# Tuning a nanobody against a UrcA family protein

This site on a UrcA family protein from Pseudomonadota posed a mixed chemical problem. Helical surface rich in charged side chains lay beside strands and a polar loop, so a binder had to cover these groups while making up for the water it stripped from them.

Target sequence: MILSLILAFAVQEAPQDELNIEVVGRRLAAISATVSQGAGGKLGCALSETSGYAKLDEQLCRTATACVRKGARDSAGVKACIDKRKPALLADFKRSWRTGQ

Starting nanobody (VHH): EVQLVESGGGLVQAGGSLRLFCAASGFTVSDYNMSWLRQAPGKRREWVALITAAGRTYYADSVKDRFTISRDNAKNTVSLQMNSLKPEDTAIYFCARAKRYFFGFDPEEYEYWGQGTQVTVSS

Structure prediction before any mutation:
């Protein structure tokens, strides 16, 4: 009985959420962002592909433009800055996934 | 087929208000980044306002605090409320859908456009 409750609880929490988070993590690691300057000096962003979630895609682009504003000067610097922040983006996604999708 | 149809334009005195509407068909507006852009006589098309798929809004500095972009997912429409209008706001206003995965303001990165609606602000 107790062992069955633990298994039922684990099944209720685990397989779909972990699979979705793992897929999102792999996509996020593979996504590149290109930052460009438009009219009026505003920075835009294009992603090579989607994470699967519009909010996370937008947050990745906001991170990319922030990296350029902080002084990343070339494509390697921008990539390094973005890559450093991707784990925090995934952590924020995991929290919002668990609390309210 | 993707279609965007703008309406609500007209002639208004300076200081007045207008509300523009964009009816979308062939896609769901809440799945895409949607913008209003405008083209004044003799000028290049310029970006005005953006609502992202996630619902965040952005505005050009020239219209910030006077214009409000919104959407109605039940009607599949995007709207632009324009208050405190100035003669400089005179333009053809276009509703547009961004290319996939584009977050930004460059008119060249918008792939579907409506026909436009004329807004004329008299002094």
């Amino acid at each position: 009985m107790i062992l069955s409750l633990i298994l039922a609880f684990a099944v209720q929490e685990a397989p779909q959420d972990e699979l979705n988070i793992e897929v999102v993590g792999r996509r996020l690691a593979a996504i590149s962002a290109t930052v460009s300057q438009g009219a009026g000096g505003k920075l835009g962003c294009a992603l090579s592909e989607t994470s699967g979630y519009a909010k996370l895609d937008e947050q990745l682009c906001r991170t990319a433009t922030a990296c350029v504003r902080k002084g990343a000067r070339d494509s390697a610097g921008v990539k390094a800055c973005i890559d450093k922040r991707k784990p925090a983006l995934l952590a924020d996604f995991k929290r919002s996934w668990r609390t309210g999708q | 087929e993707v279609q965007l149809v703008e309406s609500g334009g007209g002639l208004v005195q300076a200081g007045g208000s207008l509300r523009l509407f964009c009816a979308a068909s062939g896609f769901t507006v809440s799945d895409y980044n949607m913008s209003w852009l405008r083209q004044a006589p003799g000028k290049r098309r310029e970006w005005v306002a953006l609502i992202t798929a996630a619902g965040r809004t952005y505005y050009a500095d020239s219209v910030k605090d006077r214009f409000t972009i919104s959407r109605d997912n039940a009607k599949n429409t995007v709207s632009l409320q324009m208050n405190s209008l100035k003669p400089e706001d005179t333009a053809i206003y276009f509703c547009a859908r961004a290319k996939r995965y584009f977050f930004g303001f460059d008119p060249e990165e918008y792939e579907y456009w409506g026909q436009g609606t004329q807004v004329t602000v008299s002094s």

All structures and binding outcomes here were predicted by computer, and none was measured. Residues are numbered sequentially along each chain, without an antibody numbering scheme. Each round tested one substitution against the reference, meaning the best design up to that point.

## Round 1: Tyr101 to Asp

Changing Tyr101 to Asp in the binder's CDR3 decreased predicted affinity. Neither the starting design nor the variant could be placed reliably on the target, so no particular contact explained the cost of trading an aromatic ring for a carboxylate.

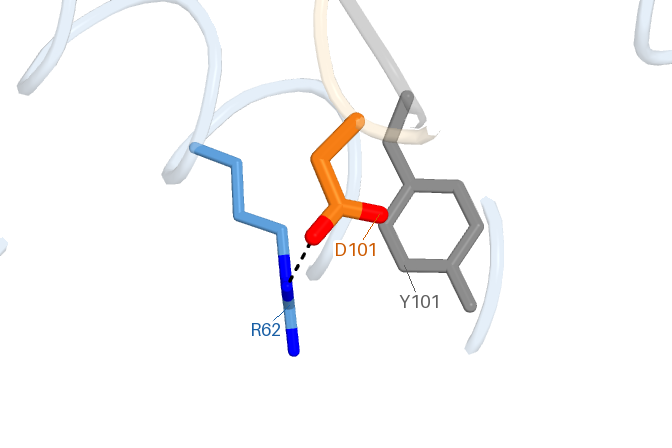
Tyr101 to Asp near target Arg62, with the old binder laid onto the new pose, the old side chain gray, the new one orange and the target blue. Here and below, any dashes link polar atoms that lie close in one sampled model; a bond that most other predictions lack is treated as absent in the text.

## Round 2: Arg56 to Ser

Arg56 to Ser, in CDR2, produced a large increase in predicted affinity. The binding mode had been uncertain with arginine, whereas serine formed a hydrogen bond to Glu58 on the target's helical surface.

Arginine might seem the natural partner for glutamate, but charge only helps when the side chain fits. The short hydroxyl probably reached Glu58 without crowding the interface. This variant became the reference.

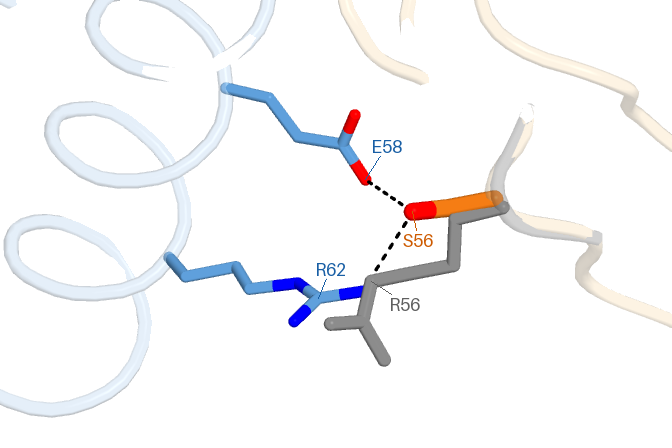
Arg56 to Ser, with target Glu58 and Arg62.

## Round 3: Phe103 to Tyr

The CDR3 substitution Phe103 to Tyr was expected to hurt binding badly. Phe103 had made a backbone-to-backbone hydrogen bond with target Cys45 while resting against target Asp57, Glu58 and Cys61, thereby bridging strand and helix. With tyrosine, no dependable binding mode emerged. Its extra hydroxyl may have lacked either room or a hydrogen-bond partner.

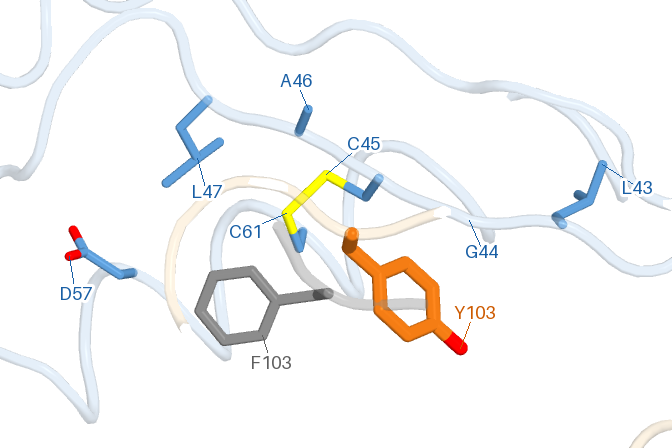
Phe103 to Tyr among target Leu43 through Leu47, Asp57 and Cys61.

## Round 4: Tyr58 to Asn

Predicted affinity fell sharply on changing the binder's Tyr58 to Asn. This CDR2 tyrosine had hydrogen-bonded to target Glu58 and Arg62, and without it the nanobody's placement became uncertain. Asparagine can also donate and accept hydrogen bonds, but it was probably too short to reach the same partners.

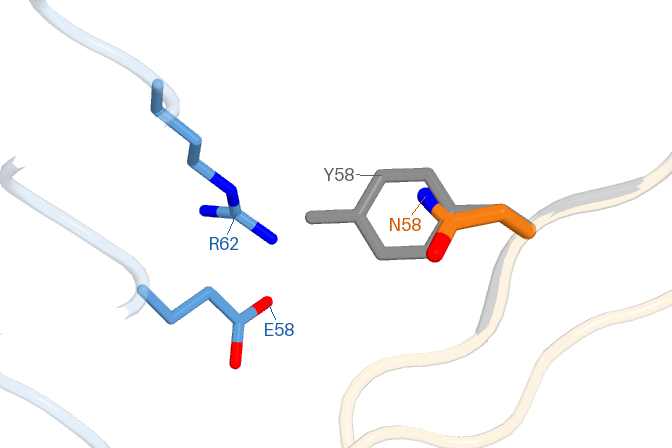
Tyr58 to Asn, overlaid on the earlier pose beside target Glu58 and Arg62.

## Round 5: Phe103 to Ile

Phe103 to Ile left predicted affinity about the same. Isoleucine preserved the backbone bond to target Cys45 and the packing against Glu58 and Cys61, although contact with Asp57 disappeared. Read alongside the tyrosine result, this suggested that the position needed a well-fitting nonpolar group more than an aromatic ring. The reference kept phenylalanine.

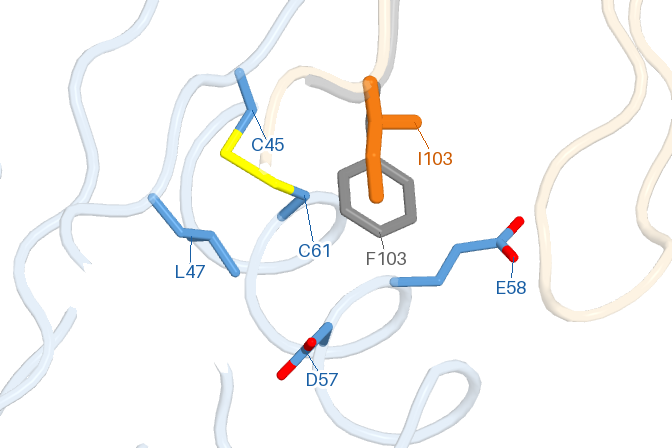
Phe103 to Ile, with target Cys45, Leu47, Asp57, Glu58 and Cys61.

## Round 6: Tyr101 to Ser

Shortening Tyr101 to Ser was expected to hurt binding. In the reference, tyrosine shared a backbone hydrogen bond with target Leu47 and lay against Leu47, Glu49 and Thr50. Serine retained both the bond and the packing at Leu47 but no longer reached the loop residues. The ring therefore seemed to contribute by covering that loop.

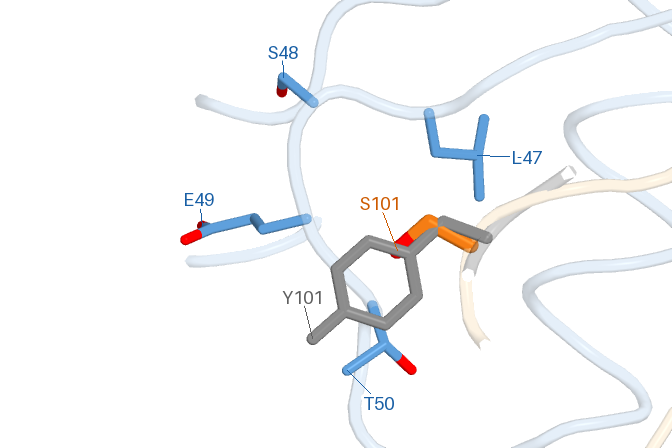
Tyr101 to Ser beside target Leu47, Ser48, Glu49 and Thr50.

## Round 7: Ala54 to Arg

Changing the binder's Ala54 to Arg caused a large decrease in predicted affinity. This CDR2 alanine had nestled against the target's own Ala54 and Lys55, whereas the arginine variant had no reliable docked position. Excess bulk was a plausible cause, as was repulsion from the target lysine.

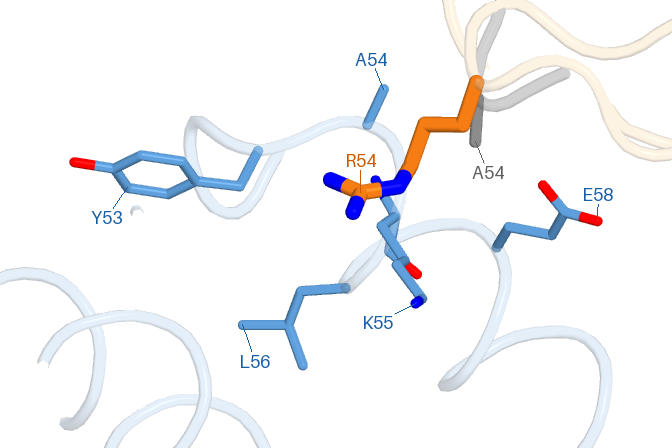
Binder Ala54 to Arg, overlaid on the earlier pose near target Tyr53 through Leu56 and Glu58.

## Round 8: Ala54 to Gln

Binder Ala54 to Gln was expected to hurt severely. Alanine's close fit against target Ala54 and Lys55 again gave way to an uncertain complex. Because glutamine is neutral, charge repulsion could not account for both results. The simpler inference was that a long side chain had no room this close to the helix.

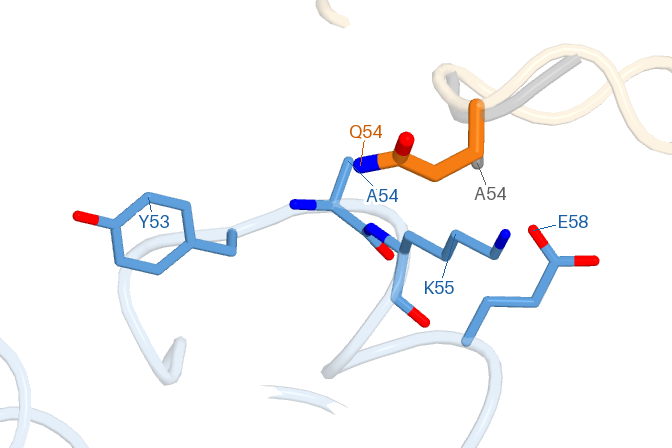
Binder Ala54 to Gln, overlaid on the earlier pose near target Tyr53, Ala54, Lys55 and Glu58.

## Round 9: Tyr59 to Gln

Predicted affinity was essentially unchanged by Tyr59 to Gln in CDR2. Tyrosine had only grazed target Lys42, and glutamine made no persistent contact. Unlike its neighbour Tyr58, this binder residue apparently contributed little to the interface. The substitution was not carried forward.

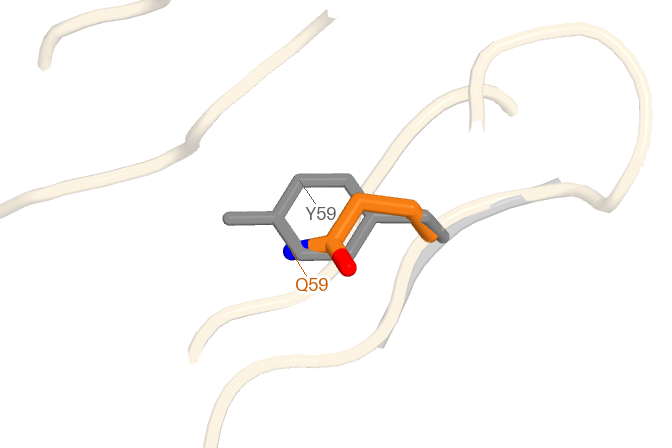
Tyr59 to Gln, with no target residue near enough to be drawn.

## Round 10: Phe105 to Trp

Enlarging Phe105 to Trp in CDR3 decreased predicted affinity greatly. Both rings sat against target Lys42 and Leu43, so the contacts alone did not explain the loss. The larger indole may have fitted less comfortably against the strand.

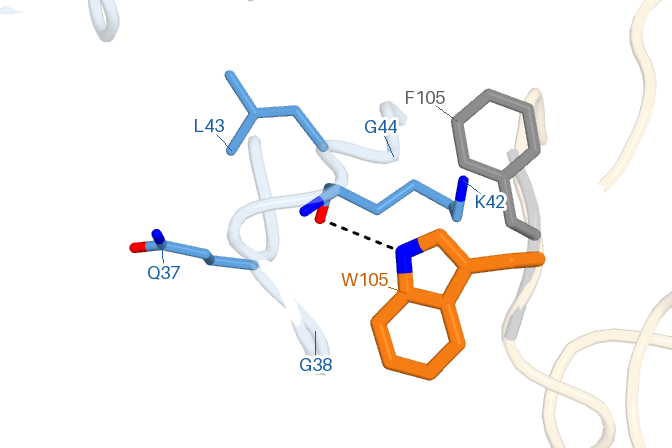
Phe105 to Trp, with target Gln37, Gly38, Lys42, Leu43 and Gly44.

## Round 11: Phe102 to Arg

Phe102 to Arg, in CDR3, was expected to help binding. Phenylalanine had merely brushed target Cys45 and Ala46, while arginine packed against Ala46. Further along the loop, binder Asp106 gained contact with target Gly38 and a hydrogen bond to the backbone of Ala39.

No salt bridge appeared for the arginine, so the benefit may have come from better seating of CDR3 as a whole. Arg102 joined Ser56 in the reference.

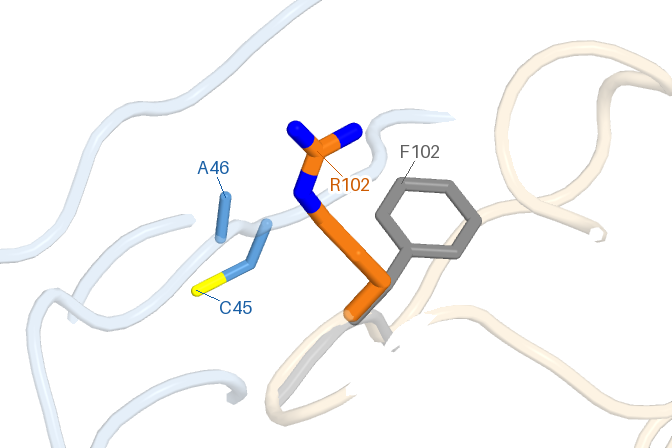
Phe102 to Arg beside target Cys45 and Ala46.

## Round 12: Arg102 to Trp

Changing Arg102 to Trp lowered predicted affinity. Tryptophan spread across target Gly44, Cys45 and Ala46, where arginine had rested only on Ala46, so broader contact was no guarantee of improvement. With both aromatic residues ranking below arginine, the position seemed to prefer flexibility or positive charge.

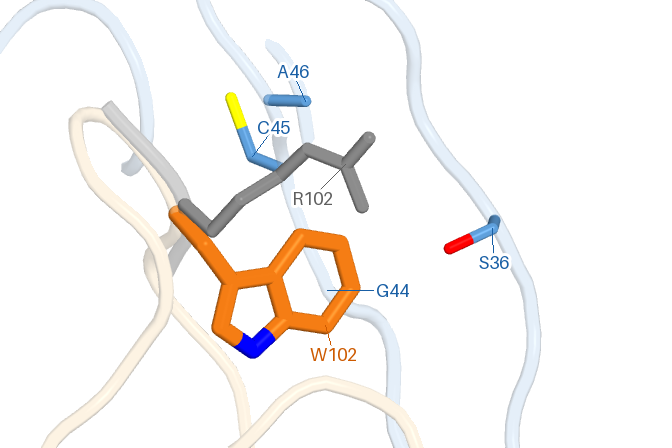
Arg102 to Trp, with target Ser36, Gly44, Cys45 and Ala46.

## Round 13: Thr52 to Arg

A steep decrease in predicted affinity followed Thr52 to Arg in CDR2. Threonine had both touched and hydrogen-bonded to target Glu58, but the arginine variant could not be positioned with confidence. As at binder position 56, a compact hydroxyl appeared to suit this glutamate better than a long cation.

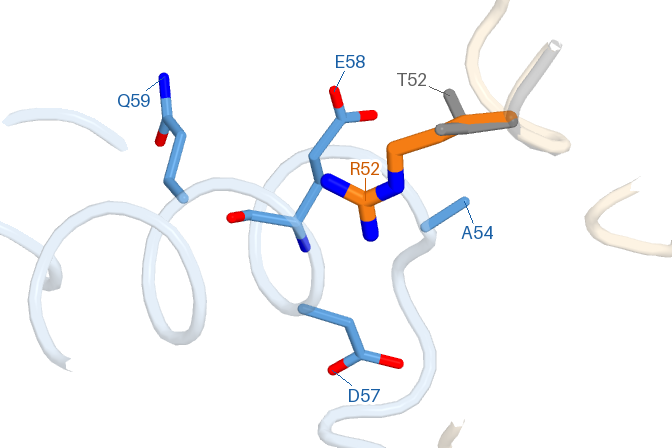
Thr52 to Arg, overlaid on the earlier pose near target Ala54, Asp57, Glu58 and Gln59.

## Round 14: Asp106 to Ile

Asp106 to Ile in CDR3 was expected to hurt binding a great deal. Aspartate had lain against target Gly38 and hydrogen-bonded to the Ala39 backbone, and its replacement left the binding mode unresolved. Isoleucine's branched hydrocarbon cannot form that bond, which probably made it a poor partner for exposed polar backbone.

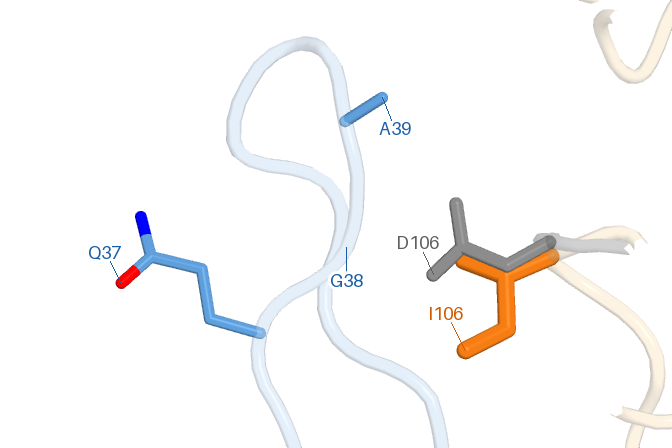
Asp106 to Ile, overlaid on the earlier pose near target Gln37, Gly38 and Ala39.

## Round 15: Glu109 to Asp

Predicted affinity increased with Glu109 to Asp in CDR3. Neither residue made lasting contact with the target, so direct interactions offered no explanation. Shortening the side chain while keeping its charge might have favored a useful loop conformation. Asp109 was carried into the reference.

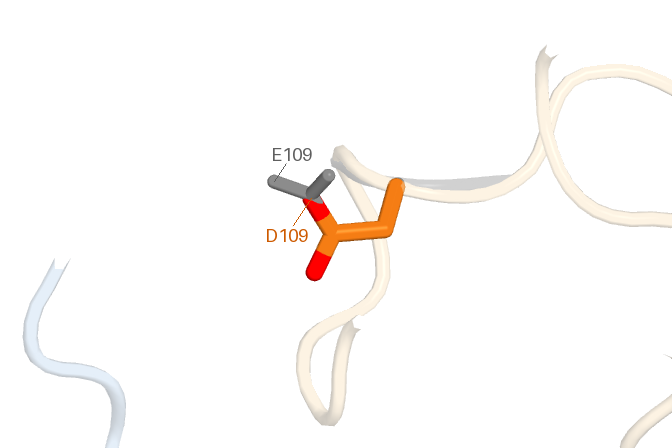
Glu109 to Asp, with no target residue close enough to show.

## Round 16: Asp106 to Glu

Lengthening Asp106 to Glu was expected to make little difference. Glutamate reproduced the contact with target Gly38 and the hydrogen bond to the Ala39 backbone. Set against the isoleucine result, this implied that the carboxylate mattered more than its exact reach. Aspartate stayed in the reference.

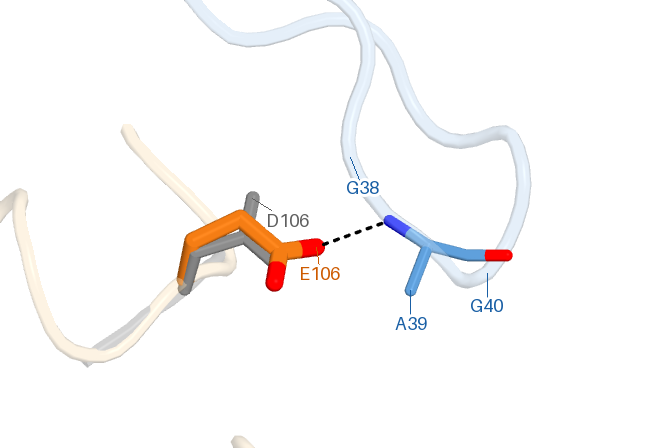
Asp106 to Glu beside target Gly38, Ala39 and Gly40.

## Round 17: Tyr101 to Asn

Tyr101 to Asn sharply decreased predicted affinity. Tyrosine had covered target Leu47 through Thr50 and paired with the Leu47 backbone. Asparagine lost that hydrogen bond and only skimmed target Ala46 and Leu47. Aspartate, serine and asparagine had each fallen short here, consistent with a need for a broad side chain that could lie across the loop.

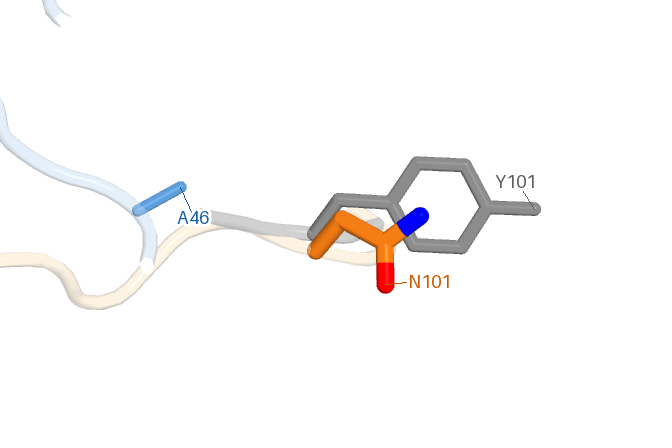
Tyr101 to Asn near target Ala46, with the old binder laid onto the new pose.

## The best design and what the target favored

The best design combined Arg56 to Ser, Phe102 to Arg and Glu109 to Asp. Its predicted affinity was far above that of the start, and its interface was modelled with confidence.

Final sequence: EVQLVESGGGLVQAGGSLRLFCAASGFTVSDYNMSWLRQAPGKRREWVALITAAGSTYYADSVKDRFTISRDNAKNTVSLQMNSLKPEDTAIYFCARAKRYRFGFDPEDYEYWGQGTQVTVSS

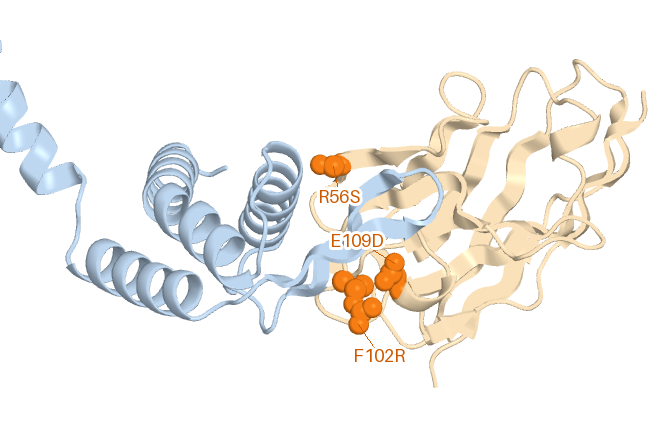
The whole final complex, with the target pale blue, the binder pale orange and side chains that differ from the start as orange spheres.

Against the target's helical surface, the predictions favored hydroxyl groups from CDR2: compact Thr52 and Ser56 for target Glu58, and the longer Tyr58 to reach both Glu58 and Arg62. Binder position 54 did best kept small.

Along the strands, they favored CDR3 backbone pairing from positions 101 and 103 to target Leu47 and Cys45. The preferred side chains were tyrosine at 101, arginine at 102, nonpolar phenylalanine or isoleucine at 103, phenylalanine at 105 and either acid at 106, with aspartate at 109 outside the contact surface. Framework Trp47 packed against target Lys42 and framework Asp61 formed a salt bridge with it, though neither was varied.

The changes to avoid, by these predictions, were arginine at binder positions 52 and 56, long side chains at 54, small polar replacements for Tyr58 or Tyr101, an added hydroxyl at 103, tryptophan at 102 or 105, and a hydrocarbon in place of the acid at 106.